# Minibinder variants against the Fe-only nitrogenase accessory protein AnfO

Target, AnfO from Enterobacterales: MKIAVFVDERGITAPLGQSGYVNVFTREEGQWQSCQRIPFALSPTLTLSQIRQRTLSMLAELPHCRHFVASEIRGALLAWLDGMGLTMWKTSGRPEDFLDRIVVQIPPAPEPVTLLPQAFIMPAEGEGAFRVDLLAALQSGGAHTSKRLLMPFFEQQTFSSLEIRCDHLPKWFSALDPARFTWRVMPGGDGMLSVMVEPVR

Starting binder: SKLEELEKRFEKALKKYNKYAEALRDDDEENEDVLYAKKRAALAEIADVEDEMDEYAKENGIDPEEIADFLYFDLKIMKEVQ

All structures here are predicted, and each reported effect rests on a computed score for the modelled interface rather than on a measurement.

## 1. p.Glu50Leu

The first mutation replaces Glu50, in the binder's second helix, with leucine. In the starting design, the glutamate lies against target Leu48 and forms a salt bridge with target Arg52.

The predicted effect is strongly negative, and the starting design remains the working design. The variant cannot be placed on the target with confidence, so its contacts are unknown. Leucine could in principle suit the neighboring Leu48, but it cannot pair with the positive charge of Arg52, and losing that pairing is a likely cause.

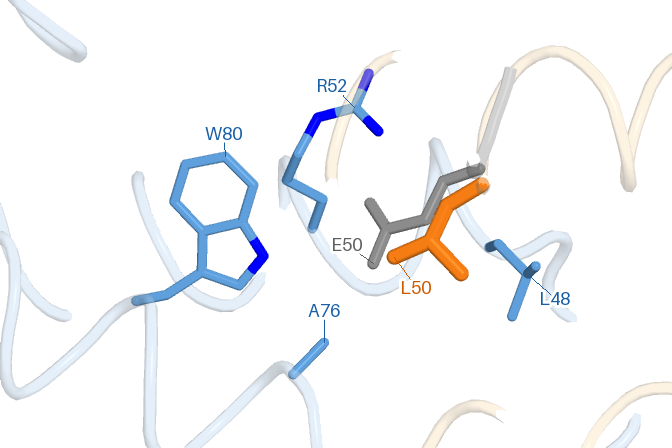
Binder mutation p.Glu50Leu near target Leu48, Arg52, Ala76 and Trp80, with the old side chain in gray, the new one in orange and target residues in blue, as in all close-ups. In every panel, a dashed line is a polar contact in that particular model; the discussion ignores those that don't recur across predictions.

## 2. p.Ala47Leu

Binder Ala47, one turn earlier in the same helix, rests against target Arg52 and Trp80 and makes a backbone hydrogen bond to Arg52. This variant enlarges it to leucine.

The result is a large predicted loss, and the alanine stays. Again, no reliable binding arrangement emerges. A plausible explanation is that the helix approaches Arg52 and Trp80 so closely that a methyl group fits where a branched side chain would force the two surfaces apart.

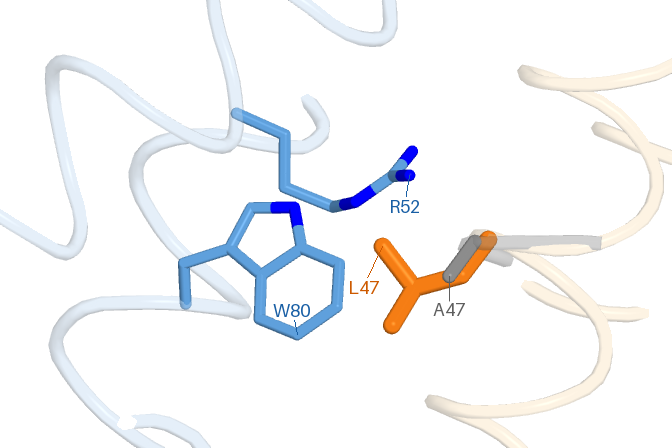
Binder mutation p.Ala47Leu beside target Arg52 and Trp80.

## 3. p.Leu75Tyr

Leu75 lies in the extended tail that follows the binder's third helix, where it makes a hydrophobic contact with target Leu78. The mutation substitutes tyrosine.

By the score, this variant is far inferior to the working design, and it is discarded. Tyr75 holds no consistent contact with the target. Its rigid ring and polar hydroxyl probably cannot occupy the space that leucine fills beside Leu78, which would leave this part of the tail less well anchored.

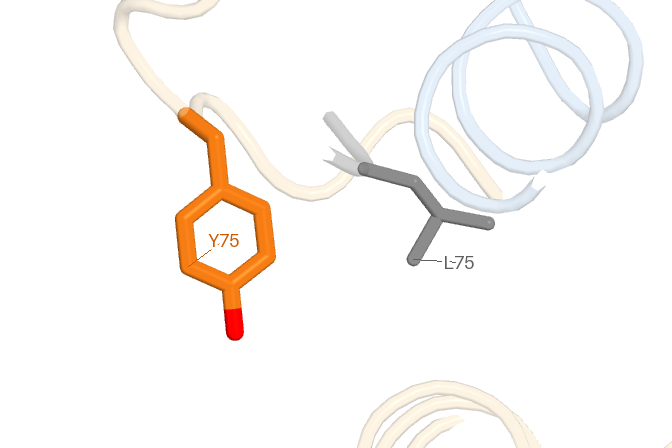
Binder mutation p.Leu75Tyr, with no target residue near enough to be drawn.

## 4. p.Gln82Trp

Gln82, the binder's last residue, makes a backbone hydrogen bond to target Arg101. Here it becomes tryptophan.

The predicted effect is neutral, so the working design keeps its glutamine. Trp82 lies against target Gln105, and the bond to Arg101 is no longer seen. The new contact may offset the lost one, or the end of the chain may be too mobile for either to matter much.

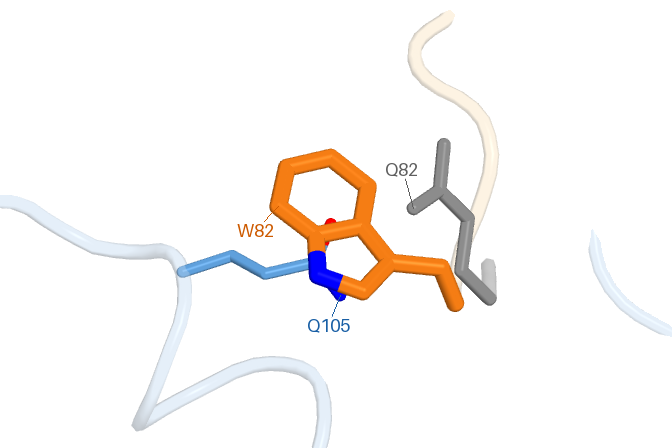
Binder mutation p.Gln82Trp next to target Gln105.

## 5. p.Pro64Asn

Pro64, near the start of the binder's third helix, sits against a target loop at Thr45, Leu46 and Thr47. The variant puts asparagine in its place.

The mutation gives a predicted gain, and this variant becomes the working design. Asn64 retains the contacts with that loop and adds a hydrogen bond to the backbone of target Thr45. Loops often expose backbone groups that need a partner, and asparagine can donate a hydrogen bond where proline cannot, which is the likely benefit.

Other contacts change as well. The backbone of binder Leu24 and Arg25 forms hydrogen bonds with target Lys171, and binder Tyr36 meets target His168, while binder Ile77 loses touch with target Met88. This comparison alone cannot separate those changes from the local one.

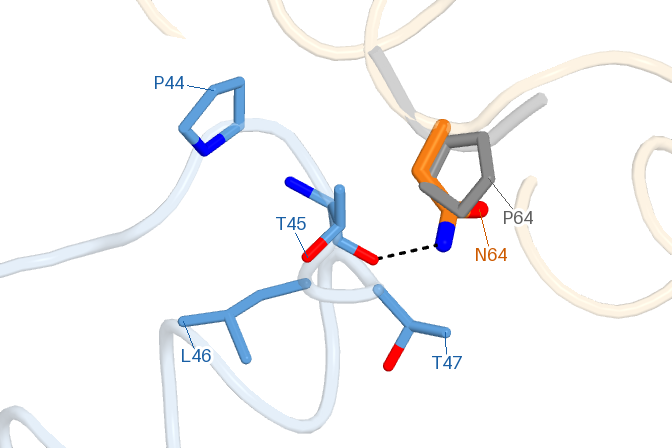
Binder mutation p.Pro64Asn at the target loop formed by Pro44, Thr45, Leu46 and Thr47.

## 6. p.Tyr72Gln

At the far end of the binder's third helix, Tyr72 lies against target Arg74. The mutation exchanges its aromatic ring for the flexible, polar side chain of glutamine.

The variant is about level with the working design by the score and is not adopted. Gln72 only grazes Arg74, and the binder shifts on the target. In the tail, binder Leu75 gains a contact with target Ala79, and Ile77 regains target Met88, while the contacts with target Lys171 and His168 disappear. The contact between the ring and the arginine thus appears dispensable, although the tail's new contacts may compensate for it.

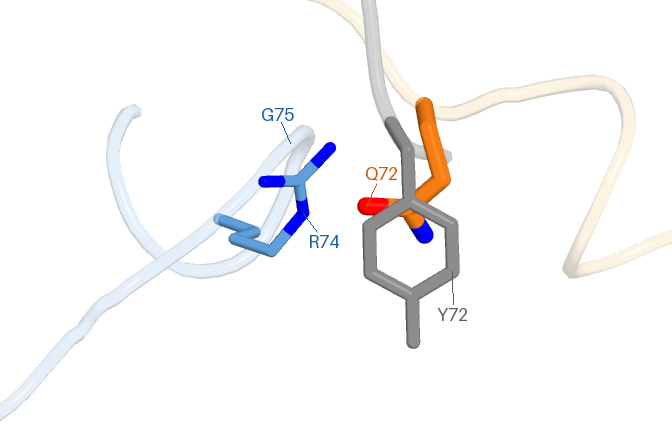
Binder mutation p.Tyr72Gln near target Arg74 and Gly75.

## 7. p.Ile67Leu

Ile67, in the binder's third helix, is one of several side chains that surround target Leu48. This variant replaces it with its isomer, leucine.

There is no appreciable predicted change, and isoleucine is retained. Leu67 touches Leu48 as its predecessor did, suggesting that either branching pattern supplies enough hydrophobic surface. The contacts with target Lys171 and His168 again vanish at no evident cost. That makes them a less likely source of the gain in variant 5 than the hydrogen bond from binder Asn64.

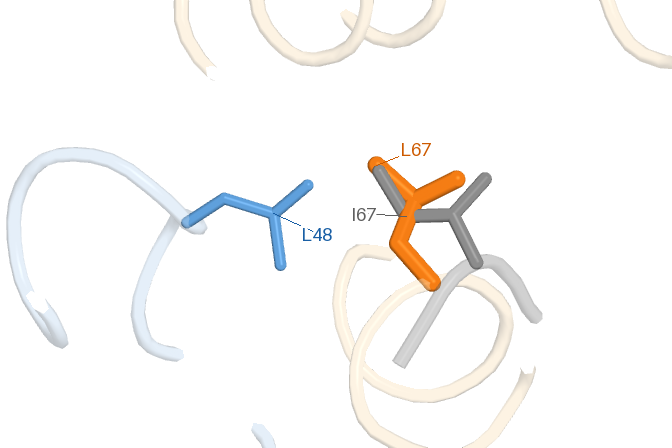
Binder mutation p.Ile67Leu against target Leu48.

## 8. p.Leu43Phe

Leu43, in the binder's second helix, covers Ala79 and Trp80 on a target helix. The mutation introduces the larger, aromatic phenylalanine.

A large predicted loss follows, and the variant is set aside. Phe43 still contacts Ala79 and Trp80, but binder Leu14 separates from target Ala76 and binder Leu71 from target Ile51. The bond between binder Arg25 and target Lys171 is also lost. The ring may act as a wedge, keeping its own contacts while lifting other parts of the binder off the surface.

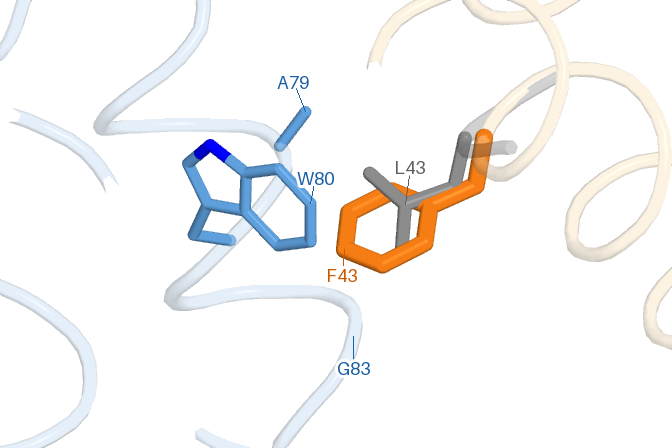
Binder mutation p.Leu43Phe facing target Ala79, Trp80 and Gly83.

## 9. p.Leu43Ala

The same binder leucine, with its contacts to target Ala79 and Trp80, is now shortened to alanine.

This variant is also far inferior by the score, so Leu43 remains. The prediction yields no dependable placement of the binder. Alanine presumably leaves a gap over the hydrophobic patch. Together with the phenylalanine result, this suggests that the position needs a close match in size and shape, and that being nonpolar is not enough.

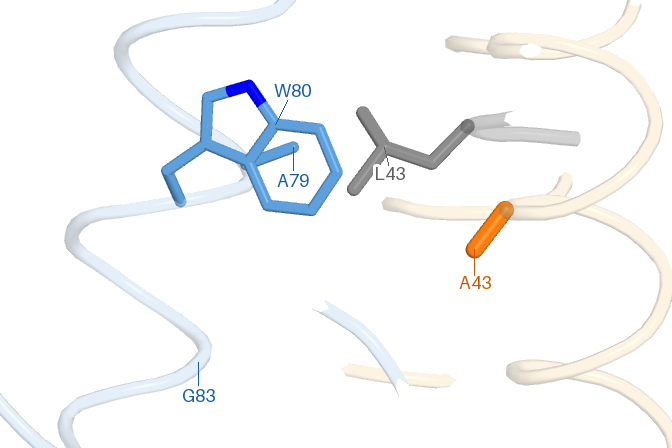
Binder mutation p.Leu43Ala facing target Ala79, Trp80 and Gly83.

## 10. p.Asp33Glu

Asp33, early in the binder's second helix, only brushes target Leu138, away from the main interface. Glutamate keeps its negative charge and adds a methylene group.

The predicted effect is negligible, and the working design is unchanged. Glu33 finds no lasting partner on the target. Binder Ile77 recovers its contact with target Met88, and the contacts with target Lys171 and His168 drop out. A conservative mutation at so peripheral a position probably has little to gain or disturb.

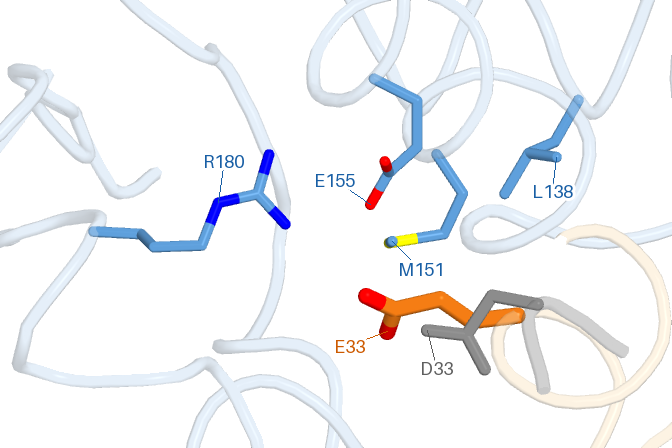
Binder mutation p.Asp33Glu in the vicinity of target Leu138, Met151, Glu155 and Arg180.

## 11. p.Leu75Val

In the working design, Leu75 in the binder's tail touches both Gly75 and Leu78 of the target. This variant substitutes the shorter valine.

The predicted effect is negative, though less severe than that of tyrosine, and leucine is kept. Val75 still reaches target Leu78 but no longer meets target Gly75. Elsewhere, binder Leu14 loses target Ala76 and the bonds to target Lys171 disappear, while binder Ala47 regains its backbone bond to target Arg52 and binder Ile77 touches target Met88. Valine seems to fill only part of a site that tyrosine cannot settle into, leaving leucine the closest fit of the three.

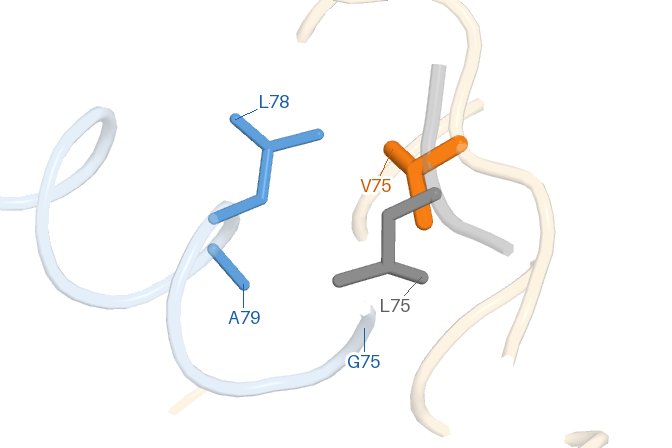
Binder mutation p.Leu75Val beside target Gly75, Leu78 and Ala79.

## 12. p.Leu14Ile

Leu14 extends from the binder's first helix onto target Gly75 and Ala76. The mutation changes it to isoleucine, which has the same volume but branches closer to the backbone.

The variant is inferior by the score and is not carried forward. Ile14 makes no persistent contact with the target. Binder Glu32 gains a contact with target Thr145 and binder Ile77 with target Met88, while those with target Lys171 and His168 are lost. Glycine and alanine project little from the surface, so the binder must reach toward them, and leucine's forked tip probably does this better. An exchange of isomers that is tolerated at position 67 is therefore costly here.

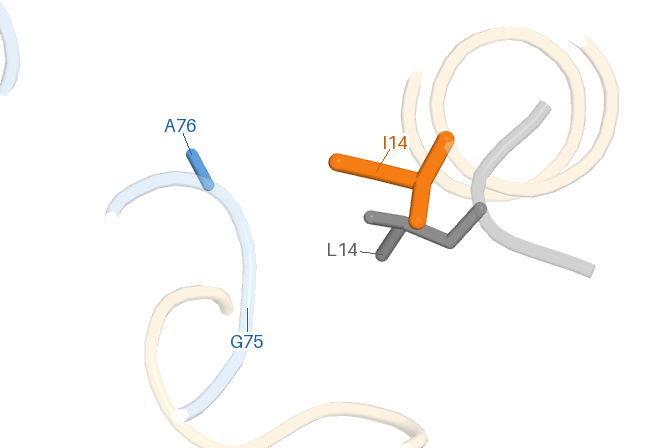
Binder mutation p.Leu14Ile near target Gly75 and Ala76.

## 13. p.Gln82Tyr

The binder's terminal Gln82 now touches target Gln105 in addition to making its backbone hydrogen bond with target Arg101. This variant replaces it with tyrosine.

Neither a gain nor a loss is predicted, and glutamine stays. Tyr82 keeps these contacts and adds a backbone hydrogen bond to Gln105, as does binder Glu80. Binder Ile77 also meets target Met88. However, the backbone pairing of binder Val81 with target Lys90 is lost, as is the bond from binder Arg25 to target Lys171. As with tryptophan, the aromatic residue appears to rearrange the contacts at the end of the chain without a net benefit.

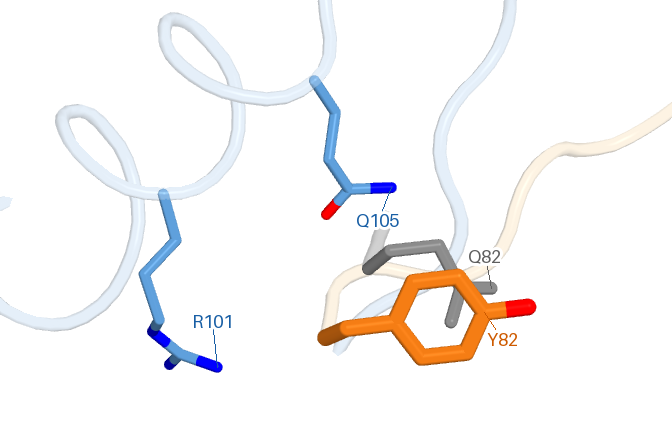
Binder mutation p.Gln82Tyr alongside target Arg101 and Gln105.

## 14. p.Glu65Val

Glu65, in the binder's third helix, lies against target Pro44, and the two residues share a backbone hydrogen bond. The mutation substitutes valine.

The outcome is a predicted loss, so the glutamate is retained. Val65 still touches Pro44, but the backbone bond is gone. Binder Glu32 forms a salt bridge with target Arg148 and binder Ile77 contacts target Met88, while the contacts with target Lys171 and His168 lapse. Valine branches next to the backbone and is less favorable in helices than glutamate, so it may disturb the geometry that holds this turn against the target loop.

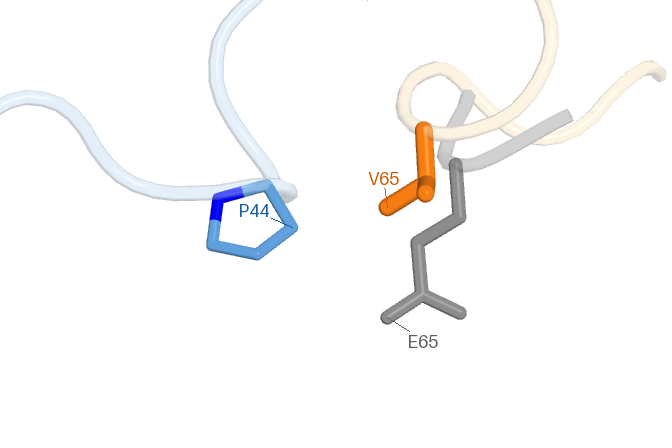
Binder mutation p.Glu65Val at target Pro44.

## 15. p.Met78Val

Met78, in the binder's tail, sits among target Glu72, Ile73 and Leu78 and the strand residues Met88, Trp89 and Lys90. This variant shortens it to valine.

By the score, the variant is inferior to the working design, which keeps methionine. Val78 retains the strand contacts but no longer reaches Glu72, Ile73 or Leu78, and the binder shifts. Binder Leu14 moves from target Ala76 to Ala79, and binder Tyr17 loses its contact and hydrogen bond with Ala79. New interactions of binder Glu50 with target Arg52 and binder Asn64 with the target Leu46 backbone do not make up the difference. Methionine's long, flexible side chain probably fills a recess that valine can only cover.

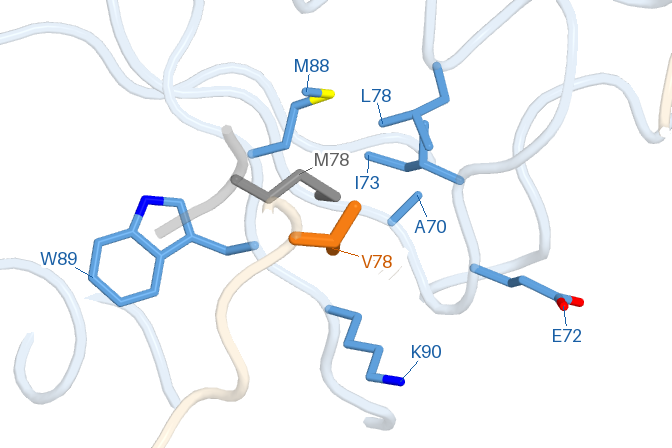
Binder mutation p.Met78Val among target Ala70, Glu72, Ile73, Leu78, Met88, Trp89 and Lys90.

## 16. p.Ala68His

Ala68, in the binder's third helix, makes only marginal contact with target Leu48. The mutation replaces it with histidine.

The predicted effect is positive, and the variant becomes the working design. His68 rests against target Pro44 and Ile51 and forms a hydrogen bond to the backbone of target Leu46. The only loss elsewhere is the bond between binder Arg25 and target Lys171. The imidazole ring appears to fill space that alanine leaves empty while offering a polar partner to the same loop that binder Asn64 engages.

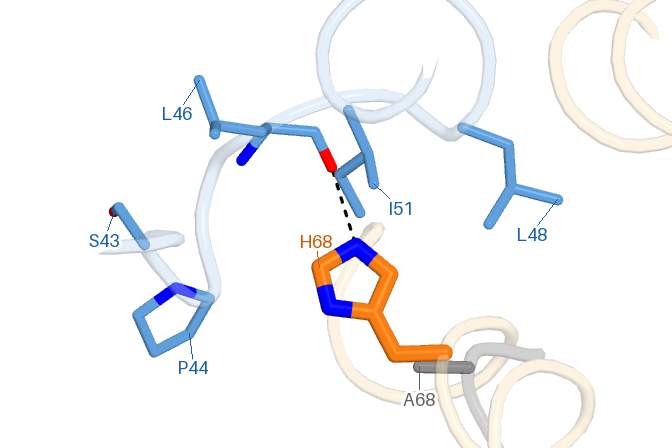
Binder mutation p.Ala68His near target Ser43, Pro44, Leu46, Leu48 and Ile51.

## Final design and preferences of the target

The best design overall carries p.Pro64Asn+p.Ala68His. It is superior to the starting design by the score, and its interface is predicted with confidence.

Final binder: SKLEELEKRFEKALKKYNKYAEALRDDDEENEDVLYAKKRAALAEIADVEDEMDEYAKENGIDNEEIHDFLYFDLKIMKEVQ

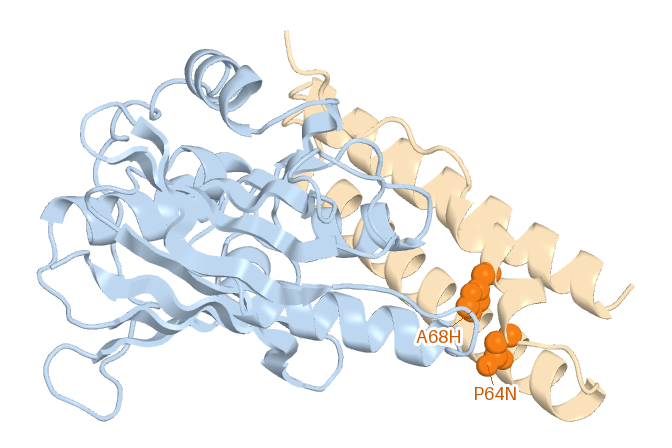
The whole final complex, with the target in pale blue, the binder in pale orange and the side chains of p.Pro64Asn+p.Ala68His as orange spheres.

Along the target loop from Pro44 to Thr47, the predictions favor binder side chains that both fit against the surface and hydrogen-bond to its backbone. Asn64 and His68 do this, and glutamate is preferred to valine at binder position 65. Around target Leu48 and Arg52, they favor a negative charge at binder position 50, a small residue at 47, and either isoleucine or leucine at 67.

On the target surface from Gly75 to Trp80, shape appears decisive, with leucine preferred to every alternative tried at binder positions 14, 43 and 75. Binder position 78 favors the reach of methionine, beside the backbone pairing of binder Lys79 and Val81 with the target strand from Met88 to Lys90. That pairing and the polar contacts of binder Tyr17, Lys39, Asp51 and Asp54 are part of the modelled interface, but no variant tests those residues directly.

Binder positions 33, 72 and 82 tolerate the mutations tried without a predicted gain, and the intermittent contacts with target His168 and Lys171 seem to matter little. The predictions argue against removing the charge that faces target Arg52, adding bulk at binder positions 43, 47 or 75, and shortening the hydrophobic side chains at 43, 75 or 78.